A phenylalanine on a helix of the target, a bacterial BrnT family toxin, is the landmark of this site, with several side chains of the starting nanobody gathered around it. Every structure and binding outcome here is a computer prediction, and none has been measured.

Target sequence: MEFEWDDDKAAANLRKHGVAFEDAVRVFFDPLAIREQDRVVDGEERWQIIGTIGGYTLLLVAHTTTDQNNGKELIRIISARKAEKIERRRYEAS

Starting nanobody: EVQLQASGGGFVQPGGSLRLSCAASGYTFKYFDMGWFRQAPGKEREFVSAIDSNSDGRTYYADSVKGRFTISRDNSKNTVYLQMNSLRAEDTATYYCAPVALVQGGWINVFPDYWGQGTQVTVSS

In silico complex, binder last:
């Protein structure tokens, strides 16, 4: 997997939610992570992933995905925040 | 828990060679890109080399080591290697291995709490 984002959105997300996109990348390597399609907007699939970055920190990360010619998935991070109570329950039930 | 154990460092003269090894555990090694980083005293940790997880394993090198260092991996042993040839004094550092991802700022350790102790390489006449 390769990762990208808009730097202005990353800075805004850090100010609003206290989550750096560099840290949010780690969610994609949680073997217990829950991925689900959120919606399709203008032919672009929008996804959410719920996973841990270590300790008790559980994140919800909104992203898109694109298959690349090199065989690697390209993940664009849109937003990242701490999981809410209902999202934590879903993660713990899985 | 993720564990990363680098070894094979030592004292070597300029122009010499060393082969570093890194044994990994606590995750499914074959699904991860692997990389080497180094940190000299008083300097920031810097990227050295990476190798893709797939069978054709693309390799990546910092400009300062290209042509002198060769990264390889053995998925059956959960091990990544760094063959270092034509060593120079500026290669003196502690060398660390990690599972990596390419992000918009370069290569990062995807498990940043698990750098391990590294292995010391000292190149001196």
């Amino acid at each position: 997997m390769e990762f990208e984002w808009d730097d202005d959105k990353a800075a805004a997300n850090l100010r609003k939610h206290g989550v750096a996109f560099e840290d949010a990348v780690r969610v994609f390597f949680d073997p217990l992570a829950i991925r689900e399609q959120d919606r399709v907007v203008d032919g672009e699939e929008r996804w959410q992933i719920i996973g841990t970055i270590g300790g008790y920190t559980l994140l919800l990360v909104a992203h898109t995905t694109t298959d690349q010619n090199n065989g690697k998935e390209l993940i664009r991070i849109i937003s990242a925040r701490k999981a809410e109570k209902i999202e934590r329950r879903r993660y713990e039930a899985s | 828990e993720v564990q990363l154990q680098a070894s094979g460092g030592g004292f070597v003269q300029p122009g010499g060679s060393l082969r570093l090894s890194c044994a990994a555990s606590g995750y499914t090694f074959k699904y991860f890109d692997m990389g080497w980083f180094r940190q000299a005293p008083g300097k920031e940790r810097e990227f050295v080399s990476a190798i893709d997880s797939n069978s054709d394993g693309r390799t990546y090198y910092a400009d300062s080591v290209k042509g002198r260092f060769t990264i390889s991996r053995d998925n059956s042993k959960n091990t990544v290697y760094l063959q270092m040839n034509s060593l120079r004094a500026e290669d003196t550092a502690t060398y660390y291995c990690a599972p990596v991802a390419l992000v918009q700022g370069g290569w990062i350790n995807v498990f940043p709490d698990y750098w391990g102790q590294g292995t010391q390489v000292t190149v001196s006449s």

Numbering runs sequentially along each chain rather than by an antibody scheme. The landmark is target Phe29, which meets binder Phe32 from CDR1 and Ala101, Val110 and Phe111 from CDR3. Binder residues 102 to 104 lie along the target's N-terminal stretch, from Phe3 to Asp7, while binder Asp33 and Asp52 form salt bridges with target Lys72. Each step mutates the current lead, initially this starting design.

## Step 1: Leu102Tyr and Gln104Ser

With Leu102Tyr and Gln104Ser in CDR3, computed binding goes down sharply. Both original residues make backbone hydrogen bonds with target Phe3. Gln104 also rests against target Trp5 and hydrogen bonds to its backbone and to Asp7. Serine may be too short to do the same, but the mutant has no reliable pose and the two mutations cannot be separated.

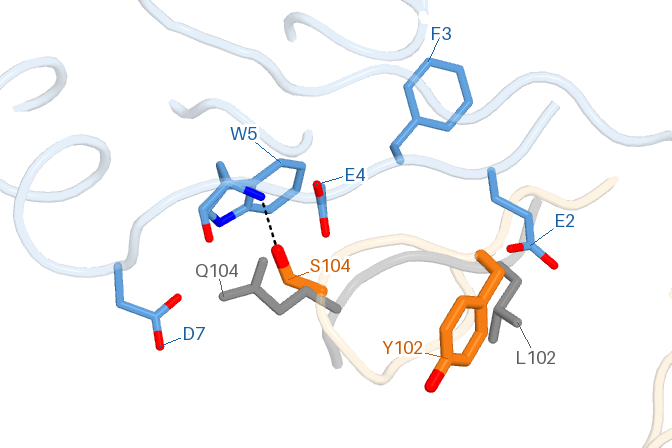
Leu102Tyr and Gln104Ser, with old side chains in gray, new ones in orange, and target Glu2, Phe3, Glu4, Trp5 and Asp7 in blue. These views use one predicted model apiece and draw its polar contacts as dashes; the text goes by what most predictions agree on, which may be fewer bonds.

## Step 2: Gln104Ile

Gln104Ile alone gives a large predicted loss. No dependable binding geometry emerges, but isoleucine's branched hydrocarbon cannot hydrogen bond, so the loss of glutamine's polar contacts around target Trp5 and Asp7 is a likely cause.

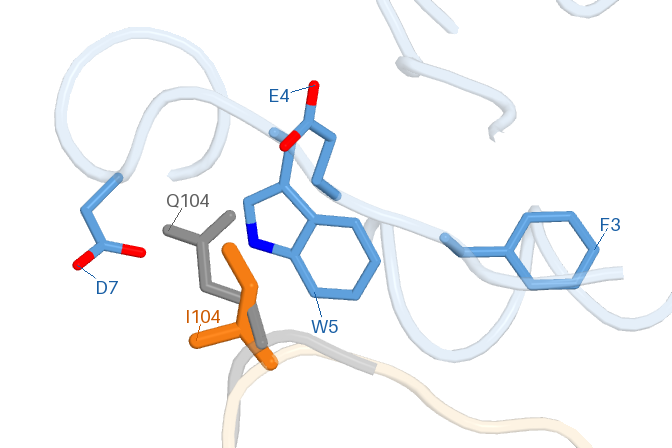
Gln104Ile beside target Phe3, Glu4, Trp5 and Asp7.

## Step 3: Val103Tyr

Val103Tyr underperforms the current lead in silico. This CDR3 valine nestles against target Phe3 and Trp5. A tyrosine ring may need more room than those aromatics leave, although the mutant's placement is too uncertain to show a clash.

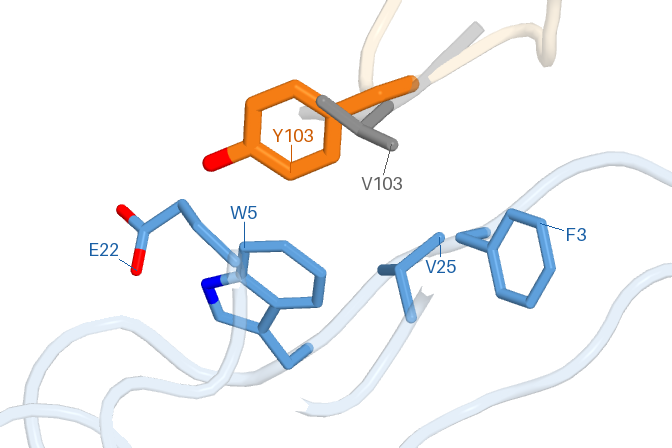
Val103Tyr with target Phe3, Trp5, Glu22 and Val25.

## Step 4: Val110Tyr

Val110Tyr, further along CDR3, is expected to reduce affinity. Tyrosine keeps valine's contact with target Phe29, and also leans on Arg26 and hydrogen bonds to its backbone. However, binder Ala101 loses target Phe3, and binder Pro112 loses Arg26. The larger ring seems to make its contacts at the expense of its neighbours.

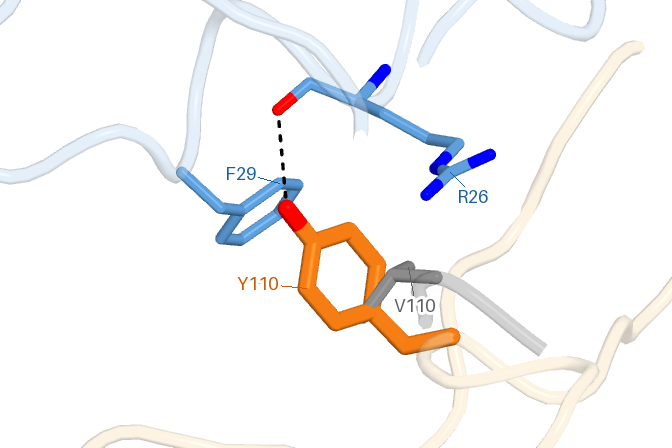
Val110Tyr next to target Arg26 and Phe29.

## Step 5: Leu102Gly and Gln104Gly

Leu102Gly with Gln104Gly comes out behind in the prediction. Glycine could in principle keep both backbone bonds to target Phe3, but there is no trustworthy pose to check. Removing the glutamine amide and making the loop more flexible are both plausible costs.

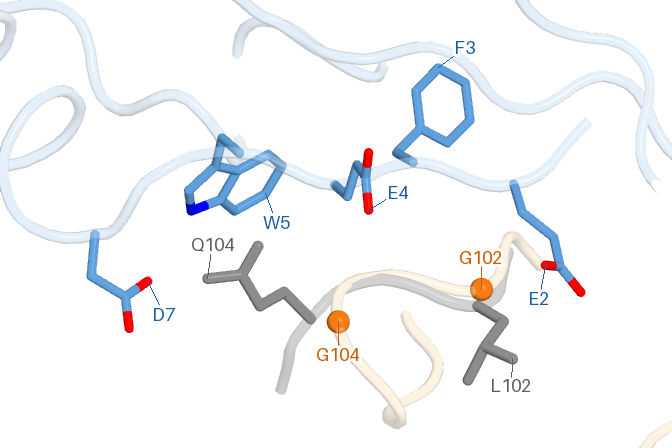
Leu102Gly and Gln104Gly along target Glu2, Phe3, Glu4, Trp5 and Asp7.

## Step 6: Asp52Trp and Val103Phe

Combining Asp52Trp in CDR2 with Val103Phe in CDR3 brings a steep predicted loss. Tryptophan cannot replace the aspartate's salt bridge to target Lys72, and phenylalanine may crowd target Phe3 and Trp5 where valine fits. The complex cannot be placed with confidence, and either mutation could be responsible.

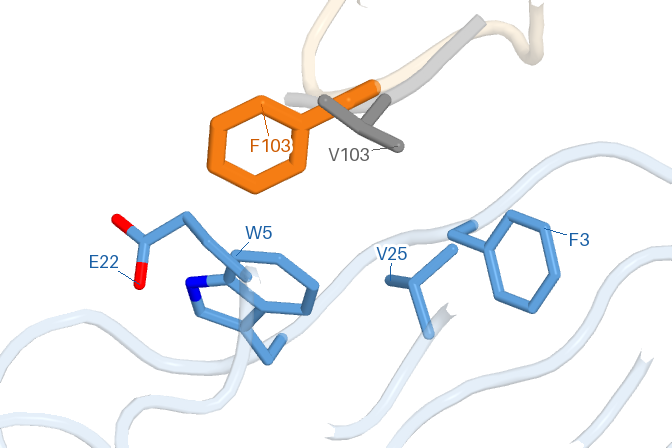
Val103Phe among target Phe3, Trp5, Glu22 and Val25.

## Step 7: Gln104Leu

Gln104Leu falls far behind in silico, so the starting design is still the current lead. Leucine is roughly glutamine's size but has no amide. Although its pose is unresolved, the result suggests that bulk alone does not satisfy the spot beside target Trp5 and Asp7.

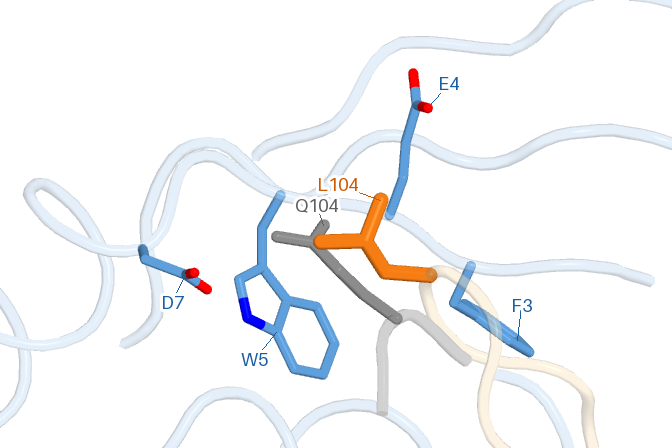
Gln104Leu near target Phe3, Glu4, Trp5 and Asp7.

## Step 8: Leu102Lys and Phe111Lys

Leu102Lys and Phe111Lys, both in CDR3, produce a large predicted gain, and this design becomes the current lead. Lys102 keeps the backbone bond to target Phe3 and adds packing against Glu2, while Lys111 only grazes target Phe29, where the phenylalanine made a proper contact.

Positive charge may suit the target's acidic N-terminal stretch, though no salt bridge to Glu2 appears. The contacts do not explain any benefit at 111, and neither mutation can take the credit alone.

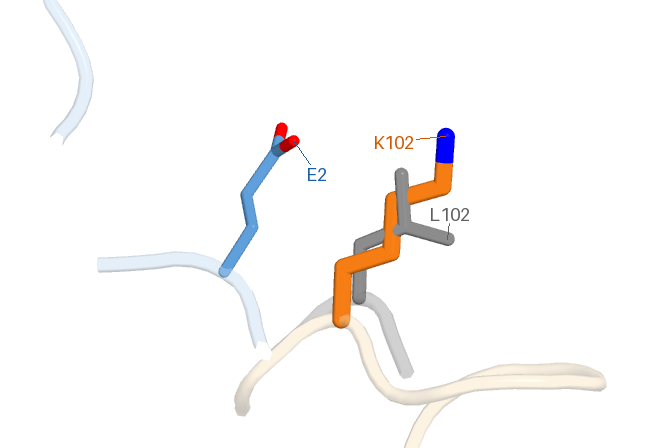
Leu102Lys beside target Glu2.

## Step 9: Lys102Leu and Asn109Pro

Lys102Leu with Asn109Pro leaves computed binding about level, and neither is kept. The restored leucine contacts target Glu2 and Phe3 as lysine does. Proline gives up a backbone hydrogen bond that CDR3 Asn109 makes to target Arg26 in the current lead. Elsewhere, binder Gln104 picks up target Glu4, and binder Ile108 leaves target Val25.

This hints that the previous gain does not require lysine at 102, although the proline could be masking a cost.

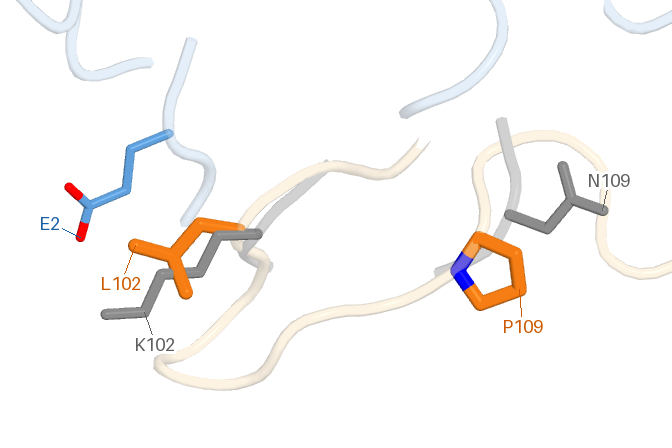
Lys102Leu and Asn109Pro, shown with target Glu2.

## Step 10: Pro112Asn

Pro112Asn makes essentially no difference to predicted affinity, so proline stays. Both residues lie against target Arg26, suggesting that this CDR3 contact does not depend on the proline ring.

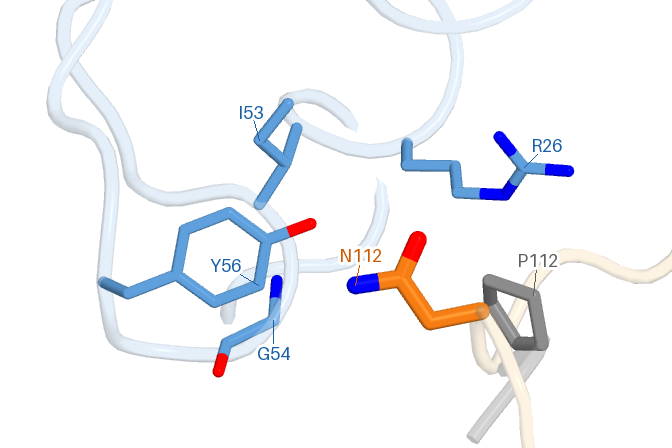
Pro112Asn with target Arg26, Ile53, Gly54 and Tyr56.

## Step 11: Gln104Phe

Gln104Phe is expected to reduce affinity greatly. Phenylalanine retains the backbone bond to target Phe3, but the packing on Trp5 and the hydrogen bonds to Trp5 and Asp7 disappear. Binder Val103 also loses contact with target Phe3 and Val25. The ring probably both removes polar bonding and dislodges the adjacent part of the loop.

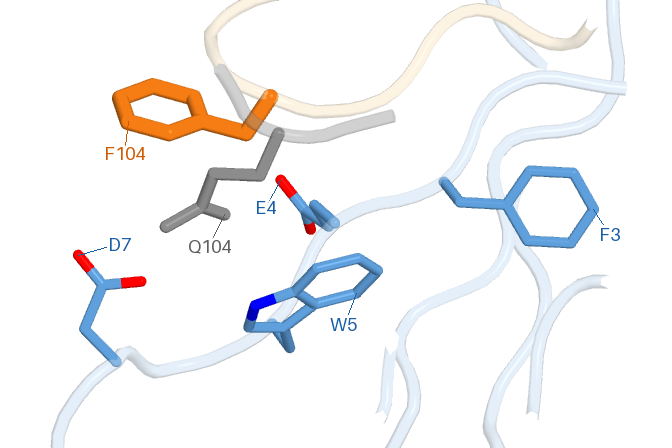
Gln104Phe alongside target Phe3, Glu4, Trp5 and Asp7.

## Step 12: Tyr31Asp and Asn109Ser

Tyr31Asp in CDR1, together with Asn109Ser in CDR3, outperforms the current lead in silico, and both are carried forward. Position 31 has no persistent target contact before or after, and serine drops Asn109's backbone bond to target Arg26. The contacts leave this gain unexplained, and it cannot be assigned to either mutation.

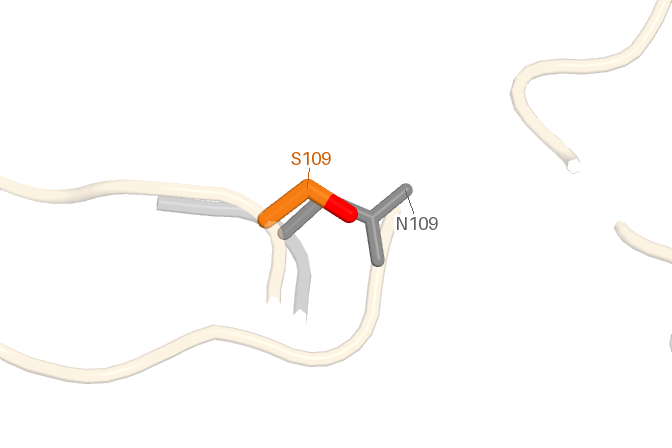
Asn109Ser, with no target residue close enough to draw.

## Step 13: Asp52Glu and Ala101Gly

Computed binding drops steeply with Asp52Glu and Ala101Gly. Glutamate preserves the salt bridge to target Lys72 and adds packing there, whereas glycine loses the CDR3 alanine's contacts with target Phe3 and Phe29. An empty space between those rings is a plausible cause, but the longer acid could also carry a cost.

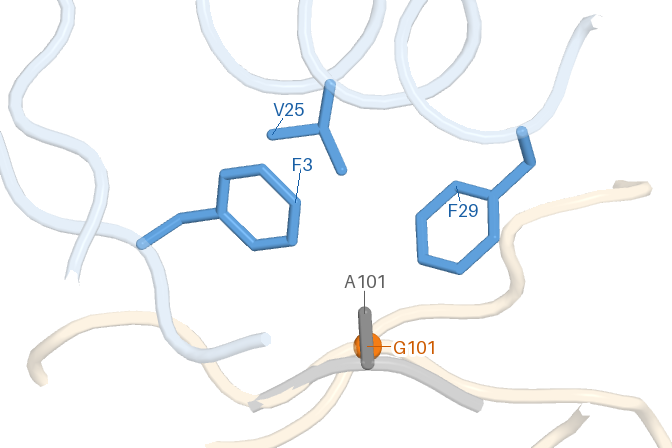
Ala101Gly amid target Phe3, Val25 and Phe29.

## Step 14: Gly106Lys

Gly106Lys comes out ahead in the prediction and joins the current lead. Neither glycine nor lysine holds a lasting target contact at this CDR3 position. Elsewhere, binder Arg58 in CDR2 now lies against target Asn70 and hydrogen bonds to its backbone, binder Gln104 gains packing on target Glu4, and binder Ile108 loses target Val25. The benefit may be indirect, through loop shape or overall charge.

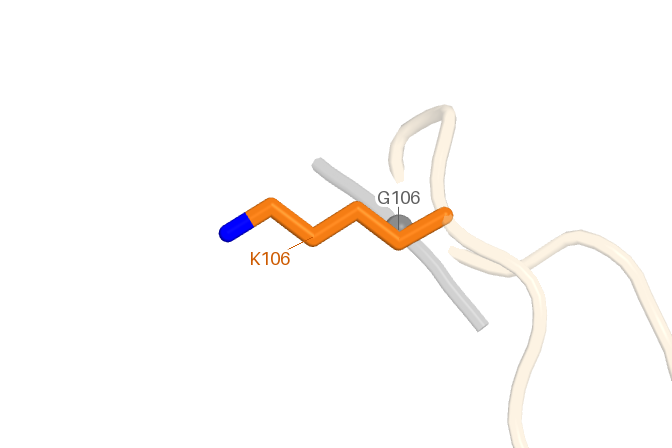
Gly106Lys, with no target residue within drawing distance.

## Step 15: Arg58Tyr and Val110Leu

Arg58Tyr plus Val110Leu underperforms by a wide margin in silico. Tyrosine only brushes target Asn70, giving up arginine's packing and hydrogen bond, while leucine still meets target Phe29 as valine does. The weakened CDR2 contact is the visible change, but a poorer fit for leucine cannot be excluded.

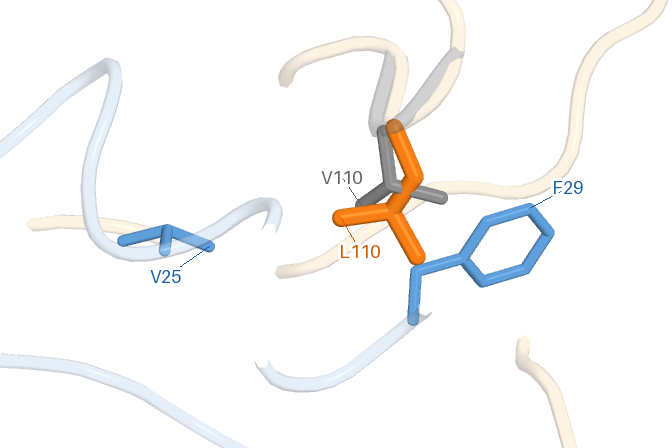
Val110Leu beside target Val25 and Phe29.

## Step 16: Gln104Asn

Gln104Asn results in a predicted loss. Asparagine keeps the bonds to the backbones of target Phe3 and Trp5 and still rests on Trp5, but loses the Asp7 hydrogen bond and the Glu4 packing. Since it carries the same amide on a chain one methylene shorter, reach appears to matter as well as polarity.

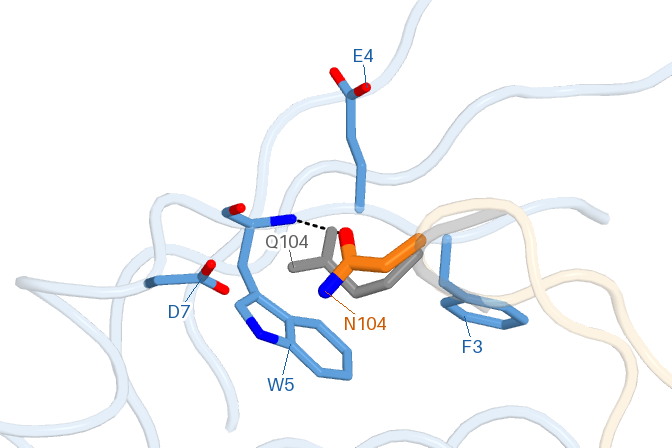
Gln104Asn with target Phe3, Glu4, Trp5 and Asp7.

## Step 17: Val103Ala

With Val103Ala, computed binding is about unchanged, and valine is retained. Alanine still touches target Trp5 but no longer reaches Phe3 or Val25, and binder Lys102 loses target Glu2. Binder Ile108 regains Val25, which may compensate. A smaller side chain seems easier to accommodate here than an aromatic one.

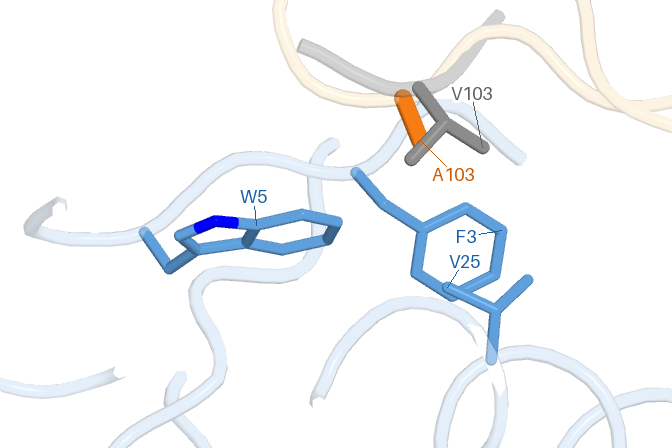
Val103Ala near target Phe3, Trp5 and Val25.

## The resulting design

The best design is the one from step 14, far ahead of the start in predicted binding. It carries Tyr31Asp, Leu102Lys, Gly106Lys, Asn109Ser and Phe111Lys, and its interface is modelled with confidence.

Final nanobody: EVQLQASGGGFVQPGGSLRLSCAASGYTFKDFDMGWFRQAPGKEREFVSAIDSNSDGRTYYADSVKGRFTISRDNSKNTVYLQMNSLRAEDTATYYCAPVAKVQGKWISVKPDYWGQGTQVTVSS

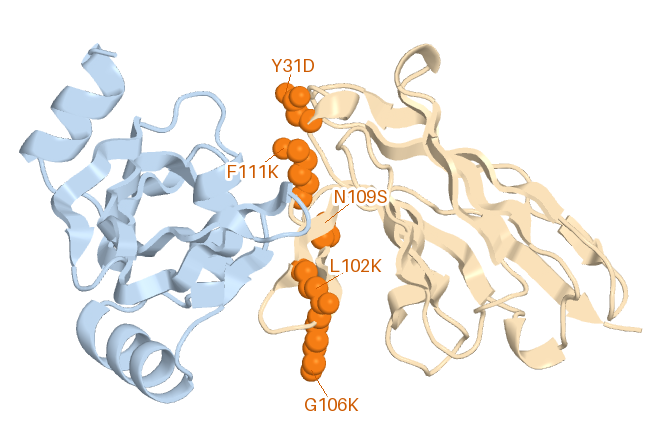
The whole final complex, with the target in pale blue, the binder in pale orange and side chains that differ from the start as orange spheres.

## What the predictions favor

Against this target, the predictions favor a CDR3 whose backbone pairs with target Phe3 through binder positions 102 and 104. The clearest preference is glutamine at 104, which is long and polar enough to engage both target Trp5 and Asp7. Isoleucine, leucine, phenylalanine and even asparagine each lower computed binding there.

The hydrophobic patch of target Phe3, Trp5, Val25 and Phe29 appears best served by compact binder side chains: alanine at 101, valine or alanine at 103 and valine at 110, alongside Phe32. Around it, the best design has binder Asp33 and Asp52 paired with target Lys72, binder Arg58 on target Asn70, and binder Asp113 in a salt bridge with target Arg26. Either proline or asparagine at binder 112 can also pack against Arg26.

The predictions argue against aromatic rings at 103 and 110. Glycine at 101, 102 or 104 and replacements for Asp52 or Arg58 also look risky, though that evidence comes from paired mutations. Every predicted gain leaves those core side chains intact and places polar or charged residues around them: lysines at 102 and 111 together, Asp31 with Ser109, and lysine at 106.